# Designing a minibinder against an Oceanospirillales phosphohistidine phosphatase

The target is a phosphohistidine phosphatase from Oceanospirillales, and the sequence used here may represent a single domain of the protein.

Target sequence: MRLLLLRHGEAGFNAISDEQRSLTESGRLRVLQMLKAHQPLLEGVERIIHSPYLRTCQTSDLVREVKPVEMLSLSQLTPESPPQQVIDWLTQQPDAVLMLVTHQPLIGDLVSLLCAGNLSRPEPMLPGSMAVIELEFPAAGLGTLQHLVR

The binder is a helical miniprotein of 64 residues.

Starting design: SSPMERALRRLAEDPDGLTEDEVERVLELGRELRRLGRNTPEMNRAYVELIRKRDRRRRARRRQ

A model of the two together, with the target as the first chain:
């Protein structure tokens, strides 16, 4: 499985709740610029799975402008979700290439857990950055970080 | 096909670093996966253990 982990774009703080924070205009433009500059990395993506938060929904909509594929919401992709729950969910997915759109700290913990086999060094990922991981199987330490782009 | 199905197929096609009994475990996991139509947490752990043994043994040979 090739796994694409995208951190949502820069989001504003003028919102009634954390879940309702929207992308900034600059955050939107930077996500689109990154996706267009690295469009070959999107080859073969079958689905976009995203957190239910507005900023991850909006980021996923931008991905669909470049790669029009199915989107699904997954509650295990919220910021404080345990990374092992995402890994367990991945073991059941038929996708050869799958994109997840999520948040820190979860995204950094997923990269560290899948690639290093532990949570000691969570990957520092900027808003709108993307990690590409080759997974022999969705389990701790069985991933190889192929690309980290922004 | 599922991540487990692809993983077990690759392991059966390149079993270097596994014992004969461990290769039989790979084939047994493949039969169980086809029978159930899904992988269980126990099957995931069994697969991961086999991979880690294979990788450890392969690394040991490359050093000598």
């Amino acid at each position: 499985m090739r796994l694409l982990l995208l951190r949502h774009g820069e989001a504003g703080f003028n919102a009634i709740s954390d879940e309702q924070r929207s992308l900034t205009e600059s955050g939107r433009l930077r996500v689109l610029q990154m996706l267009k500059a690295h469009q070959p990395l999107l080859e073969g993506v079958e689905r976009i799975i995203h957190s239910p938060y507005l900023r991850t929904c909006q980021t996923s909509d931008l991905v669909r402008e470049v790669k029009p594929v199915e989107m699904l919401s997954l509650s295990q992709l919220t910021p404080e979700s345990p990374p092992q729950q995402v890994i367990d969910w991945l073991t059941q997915q038929p996708d050869a290439v799958l994109m997840l759109v999520t948040h820190q700290p979860l995204i950094g913990d997923l990269v560290s857990l899948l690639c290093a086999g532990n949570l000691s060094r969570p990957e520092p990922m900027l808003p709108g950055s993307m990690a590409v991981i080759e997974l022999e199987f969705p389990a701790a330490g069985l991933g190889t970080l192929q690309h980290l782009v922004r | 096909s599922s991540p487990m199905e692809r993983a077990l197929r690759r392991l059966a096609e390149d079993p270097d670093g596994l014992t004969e009994d461990e290769v039989e475990r790979v084939l047994e996991l493949g039969r169980e996966l086809r029978r159930l139509g899904r992988n269980t947490p126990e099957m995931n752990r069994a697969y991961v253990e086999l991979i880690r043994k294979r990788d450890r043994r392969r690394r040991a040979r490359r050093r000598q």

The site is built mainly from two stretches of the target. One runs from the end of a helix (L90, T91, Q92) into a loop (Q93 to A96). The other leads from strand residue L135 into a loop containing E136, F137, P138, A139, A140 and L142. The target's M1 lies nearby in a strand.

In the starting design, the binder's P3 and M4 in helix 1 and N44, Y47 and V48 in helix 3 gather around the target's F137. Binder arginines R6, R10 and R52 hydrogen-bond to the target backbone, and loop residue N39 meets the target's Q92. The binder's R54 and D55 both lie close to the target's E136.

All structures and binding outcomes described here are computed predictions, not measurements. Each variant makes one substitution in the binder and is compared with the working design, the best-ranked sequence up to that point.

## 1. N39S

N39S is predicted to improve binding greatly. The asparagine at this loop position hydrogen-bonds to the target's Q92 through its backbone alone. Serine keeps that bond and also engages Q92 with its side chain, probably because its short reach places the hydroxyl at a suitable distance. This variant becomes the working design.

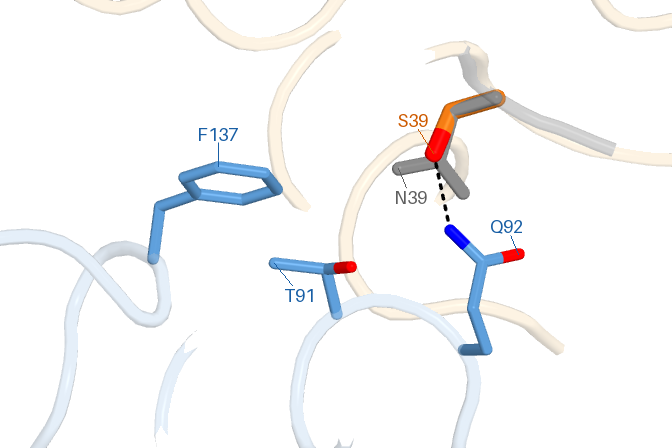
N39S beside target residues T91, Q92 and F137, with the old side chain in gray, the new one in orange and the target's residues in blue. Dashes in these pictures mark polar contacts in a single prediction; only those that persist from model to model count as bonds in the text.

## 2. R6Q

The calculation strongly disfavors R6Q. In the working design, R6 extends from helix 1 to hydrogen-bond with the backbone of the target's P94 and D95. With glutamine, the binder has no reliably predicted placement. A shorter, neutral side chain is probably a poor substitute for arginine's guanidinium group, which is well suited to backbone carbonyls. R6 stays.

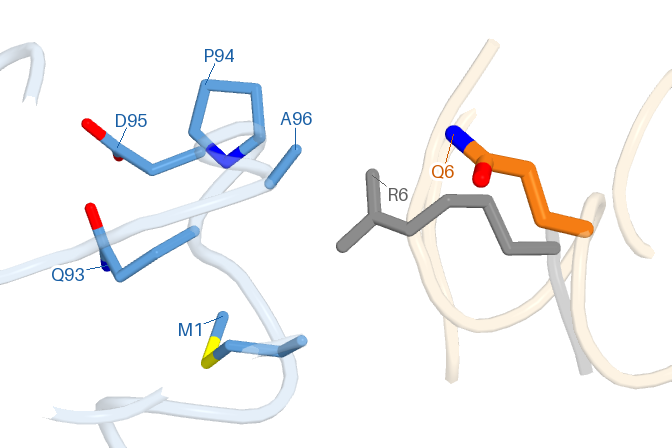
R6Q laid onto the earlier design's pose, near the target's M1 and Q93 to A96.

## 3. R10N

R10N ranks much worse. The arginine, a turn further along helix 1, donates a hydrogen bond to the backbone of the target's E136, whereas the asparagine variant yields no dependable model of the complex. Asparagine has less reach and tends to destabilize helices, though neither is established as the cause. The substitution is dropped.

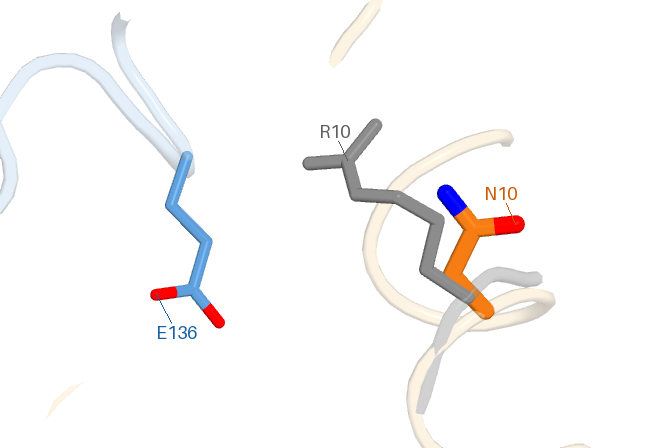
R10N laid onto the earlier design's pose, with the target's E136.

## 4. R38L

R38L is predicted to impair binding severely. R38 sits in a binder loop and only grazes the target's Q92, and leucine makes no lasting contact. Yet the whole binder shifts: its P3 leaves the target's T91, Q93 and F137, its R34 moves against F137, and its E24 comes near the like-charged E136.

The rearrangement plausibly accounts for the penalty, but the local contacts do not explain why leucine triggers it. The working design keeps R38.

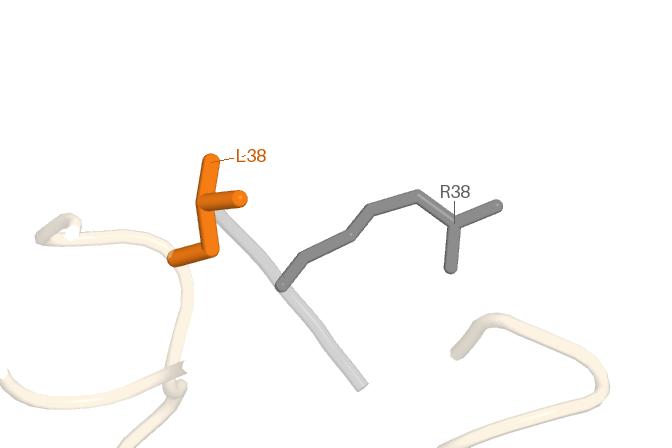
R38L with the old binder laid onto the new pose, where no target residue is close enough to be drawn.

## 5. Y47R

With Y47R, the design ranks far worse. Y47 in helix 3 rests against the target's F137, and the arginine variant cannot be placed on the target with confidence. The likely problem is that a charged group replaces a largely nonpolar surface next to an exposed phenyl ring. Y47 is retained.

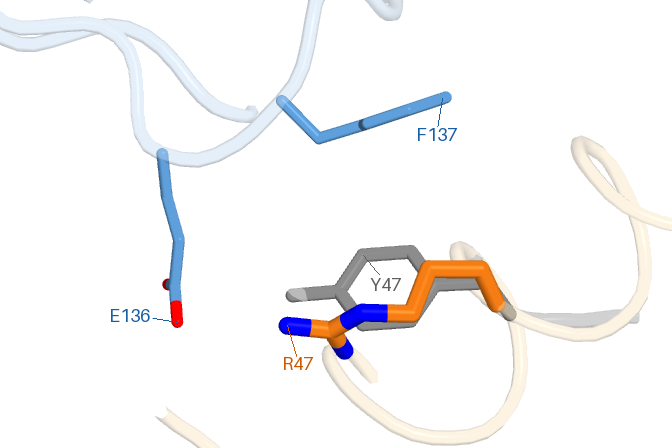
R52K-independent close-up of Y47R beside the target's E136 and F137.

## 6. R52K

R52K leaves the ranking essentially unchanged. Arginine at this helix 3 position hydrogen-bonds to the backbone of the target's A140, while lysine only brushes that residue. The particular bond therefore seems dispensable, at least when a long, positively charged side chain remains. With no clear gain, R52 stays.

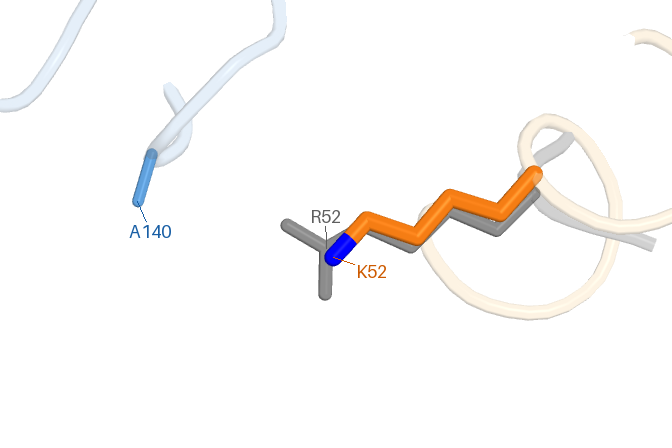
R52K next to the target's A140.

## 7. R38A

The calculation is indifferent to R38A. Alanine, like arginine, has only marginal contact with the target's Q92. Since most of the side chain can be removed at no apparent cost, the leucine result is unlikely to reflect a need for arginine's charge or length. The working design is unchanged.

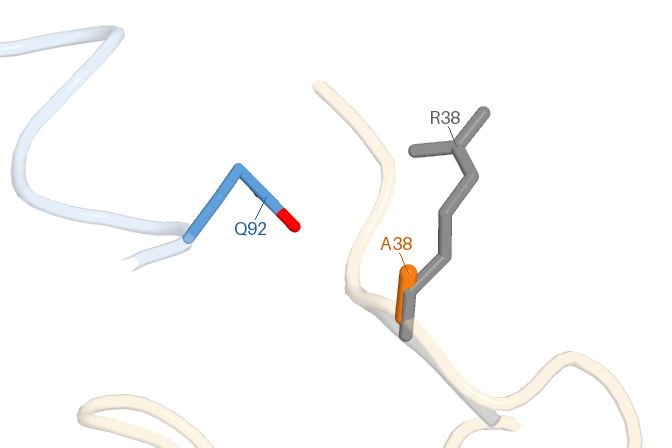
R38A near the target's Q92.

## 8. R52S

R52S is heavily disfavored by the calculation. In place of a complex in which R52 bonds to the target's A140 backbone, the prediction gives no trustworthy arrangement. Lysine gives up the same bond without penalty, so the more likely loss is the length or positive charge that arginine and lysine share. Serine is not adopted.

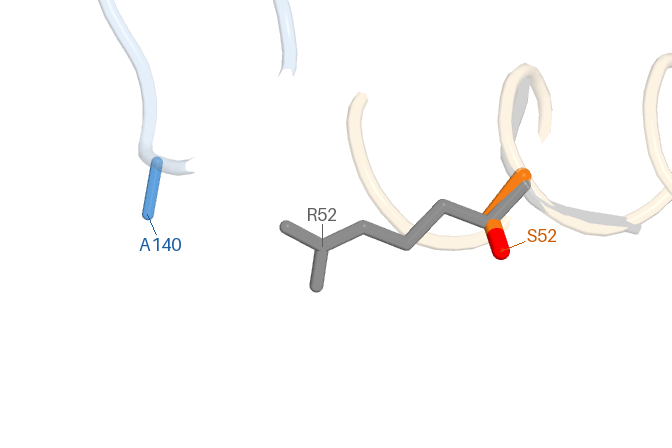
R52S laid onto the earlier design's pose, with the target's A140.

## 9. S39L

Predicted binding is greatly impaired by S39L. Serine holds the target's Q92 through both backbone and side chain, but with leucine the binder's position becomes uncertain. Leucine's side chain cannot form hydrogen bonds, and its branched bulk may crowd the close approach of this loop to the target. S39 remains.

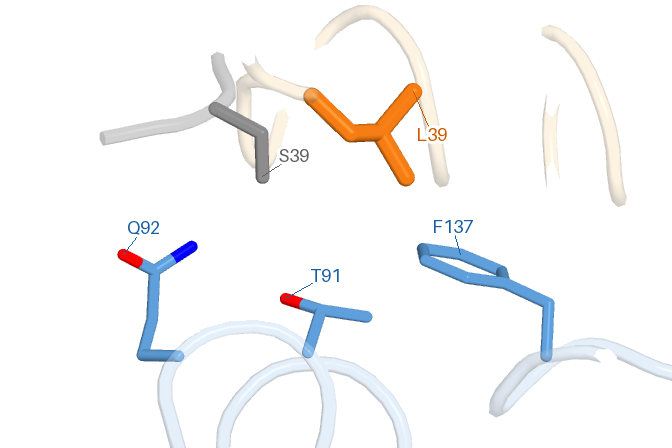
S39L beside the target's T91, Q92 and F137.

## 10. R6M

R6M ranks far below the working design. As with glutamine, no convincing complex emerges once the arginine that bonds to the target's P94 and D95 backbone is gone. Methionine is long and flexible but has neither charge nor side-chain hydrogen-bond donors. Together, the variants suggest that the guanidinium group itself matters, and R6 is kept.

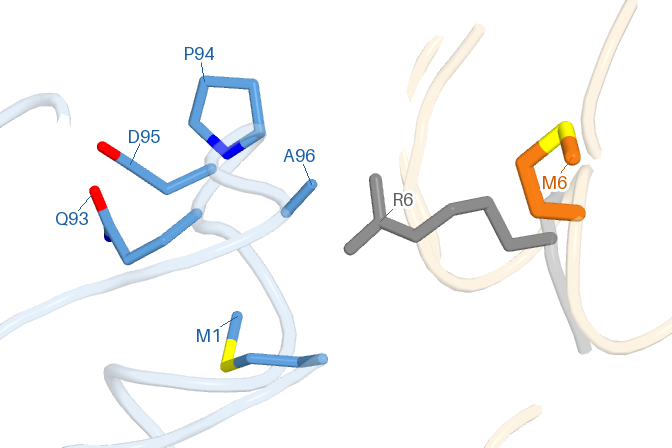
R6M laid onto the earlier design's pose, near the target's M1 and Q93 to A96.

## 11. R10G

R10G is predicted to impair binding sharply. Glycine removes the side chain that reaches the target's E136 backbone, and the resulting model is too uncertain to interpret. Like asparagine, glycine is a poor helix former, so a less stable helix 1 could contribute to both results. The arginine stays.

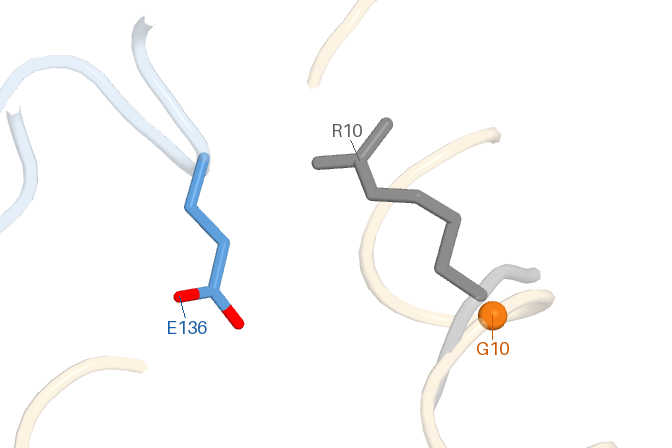
R10G laid onto the earlier design's pose, with the target's E136.

## 12. R10H

R10H ranks about level with the working design. Histidine gives up the hydrogen bond to the target's E136 backbone and finds no persistent partner, while the binder's A7 comes to rest against the target's F137.

The arginine's bond is thus not essential, and its loss alone does not explain the asparagine and glycine results. Histidine may support the helix adequately, or the A7 contact may compensate. R10 is left in place.

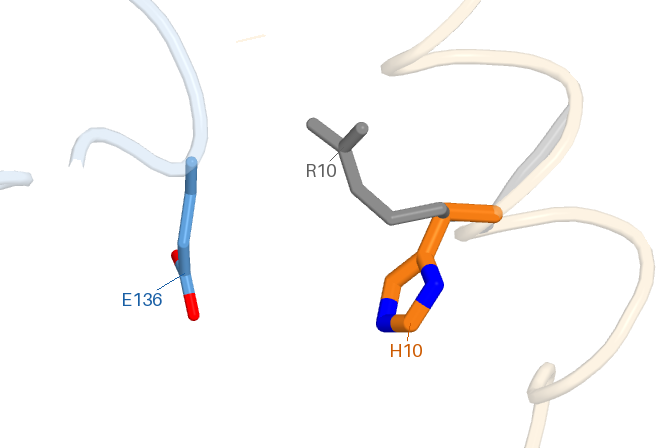
R10H near the target's E136.

## 13. R38Y

R38Y makes no appreciable difference to the ranking. Tyrosine skims the target's Q92 much as arginine and alanine do. The position accepts both small and large side chains, so size does not explain the shift seen with leucine. This variant is not carried forward.

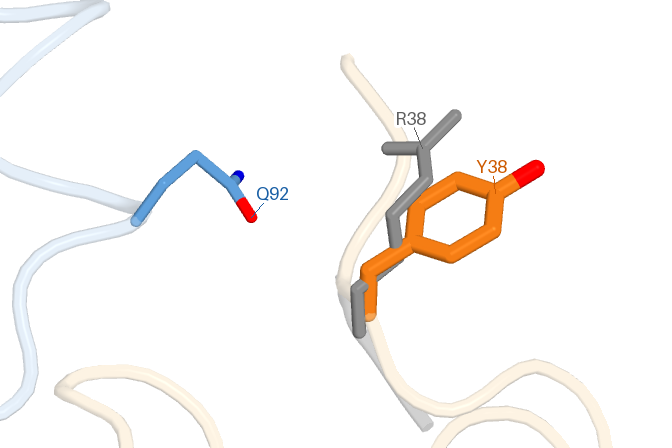
R38Y near the target's Q92.

## 14. V48L

The calculation disfavors V48L by a wide margin. Valine in helix 3 sits against the target's F137, whereas leucine contacts A139 instead. The binder's I51 also loses its packing with the target's E136, and its D55 is no longer close to that glutamate.

The longer side chain seems to disturb the fit of helix 3, at a cost that outweighs any relief from separating like charges. V48 is kept.

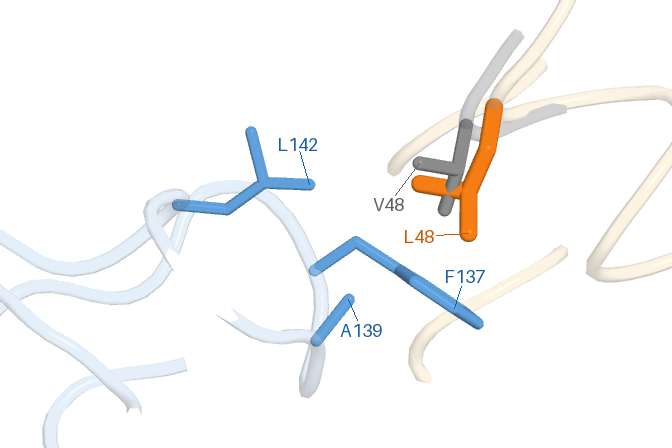
V48L among the target's F137, A139 and L142.

## 15. D55N

D55N is predicted to improve binding. The aspartate in helix 3 places a negative charge near the target's E136. Asparagine is almost the same shape, but is neutral and hydrogen-bonds to the glutamate. Exchanging repulsion for attraction probably explains the gain, which comes even though the binder's R54 loses its salt bridge to E136. The working design now carries N39S and D55N.

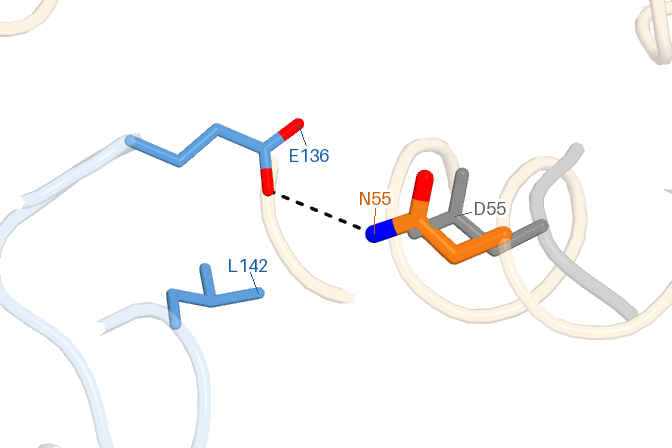
D55N beside the target's E136 and L142.

## 16. K53A

The calculation neither favors nor disfavors K53A. Neither lysine nor alanine at this helix 3 position makes sustained contact with the target. Elsewhere, the binder's R54 regains its salt bridge with the target's E136, and its P3 loses touch with Q93, with no evident net effect. K53 stays.

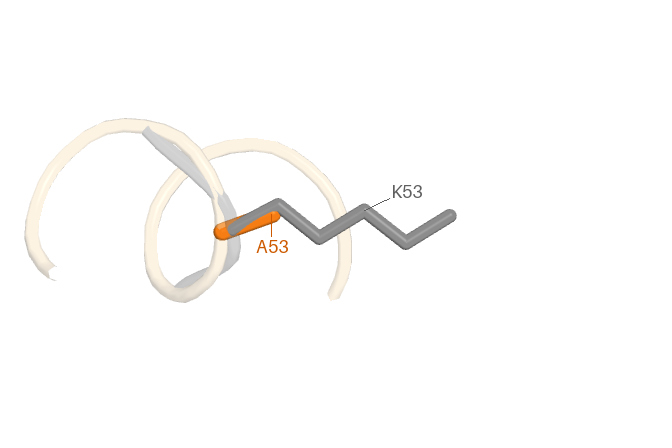
K53A, with no target residue close enough to be drawn.

## 17. S39Y

S39Y ranks much worse. Serine's hydrogen bonding to the target's Q92 gives way to a prediction with no well-defined binding arrangement. Tyrosine also has a hydroxyl, but carries it at the far end of a large ring. Taken with asparagine and leucine, this suggests that the position needs a polar group very close to the backbone. Serine is retained.

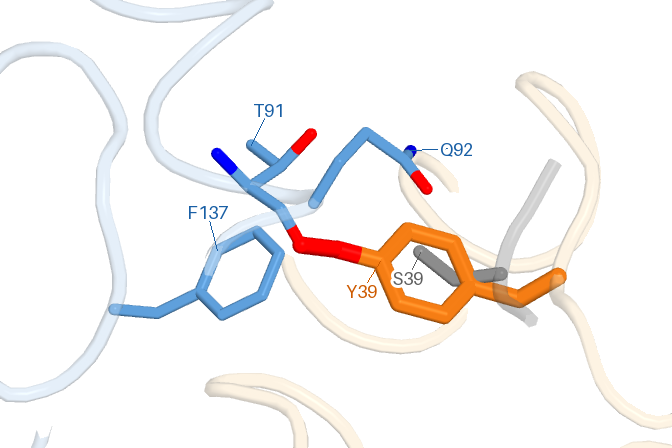
S39Y beside the target's T91, Q92 and F137.

## 18. Y47L

Y47L is strongly favored by the calculation. Leucine lies against the target's F137, as tyrosine does, but the surrounding contacts change. The binder's V48 now reaches the target's L142 and its R54 forms the salt bridge with E136, while its M4 leaves F137 and its I51 leaves E136.

A smaller nonpolar side chain may let helix 3 settle more closely onto the target loop, without the charge that arginine brings to this spot. The substitution joins the working design.

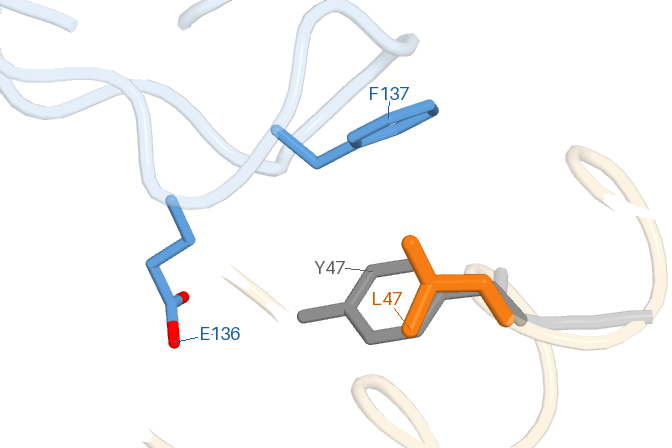
Y47L beside the target's E136 and F137.

## The resulting design

The best design combines N39S, D55N and Y47L. It ranks far better than the starting design, and its interface is predicted with confidence.

Final sequence: SSPMERALRRLAEDPDGLTEDEVERVLELGRELRRLGRSTPEMNRALVELIRKRNRRRRARRRQ

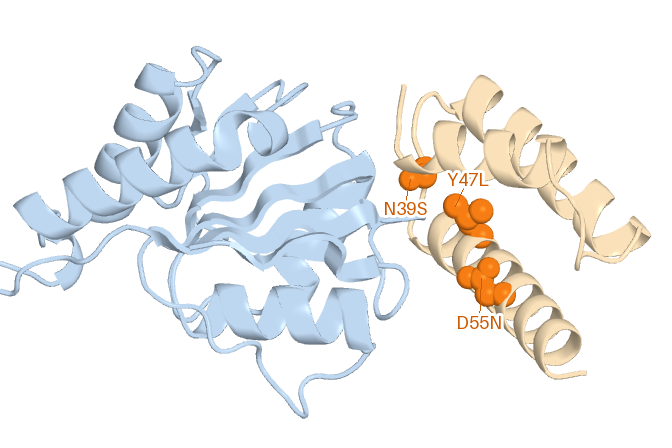
The whole final complex, with the target in pale blue, the binder in pale orange and the side chains that differ from the start as orange spheres.

## What this target wants from a binder

The predictions favor a compact, largely nonpolar surface around the target's F137, supplied by the binder's P3, N44, L47 and V48. P3 also covers the target's T91, Q93 and P138, while V48 and I51 extend the packing to L142. Leucine is preferred to tyrosine at binder position 47, and valine to leucine at 48.

Around this center, the predictions favor well-matched polar groups: arginine at binder position 6 for the backbone of the target's P94 and D95, serine at 39 for Q92, and a long, positive side chain at 52 near A140. Beside the target's E136, a neutral hydrogen-bond donor at binder position 55 ranks better than an acid, and the binder's R54 supplies a salt bridge.

The changes to avoid, according to the calculation, are bulky side chains at binder position 39, arginine at 47, leucine at 48, loss of arginine at 6 and shortening to serine at 52. Binder positions 10, 38 and 53 contribute little direct contact in the final model, but they are not all free to vary: asparagine or glycine at 10 and leucine at 38 are each predicted to impair binding severely.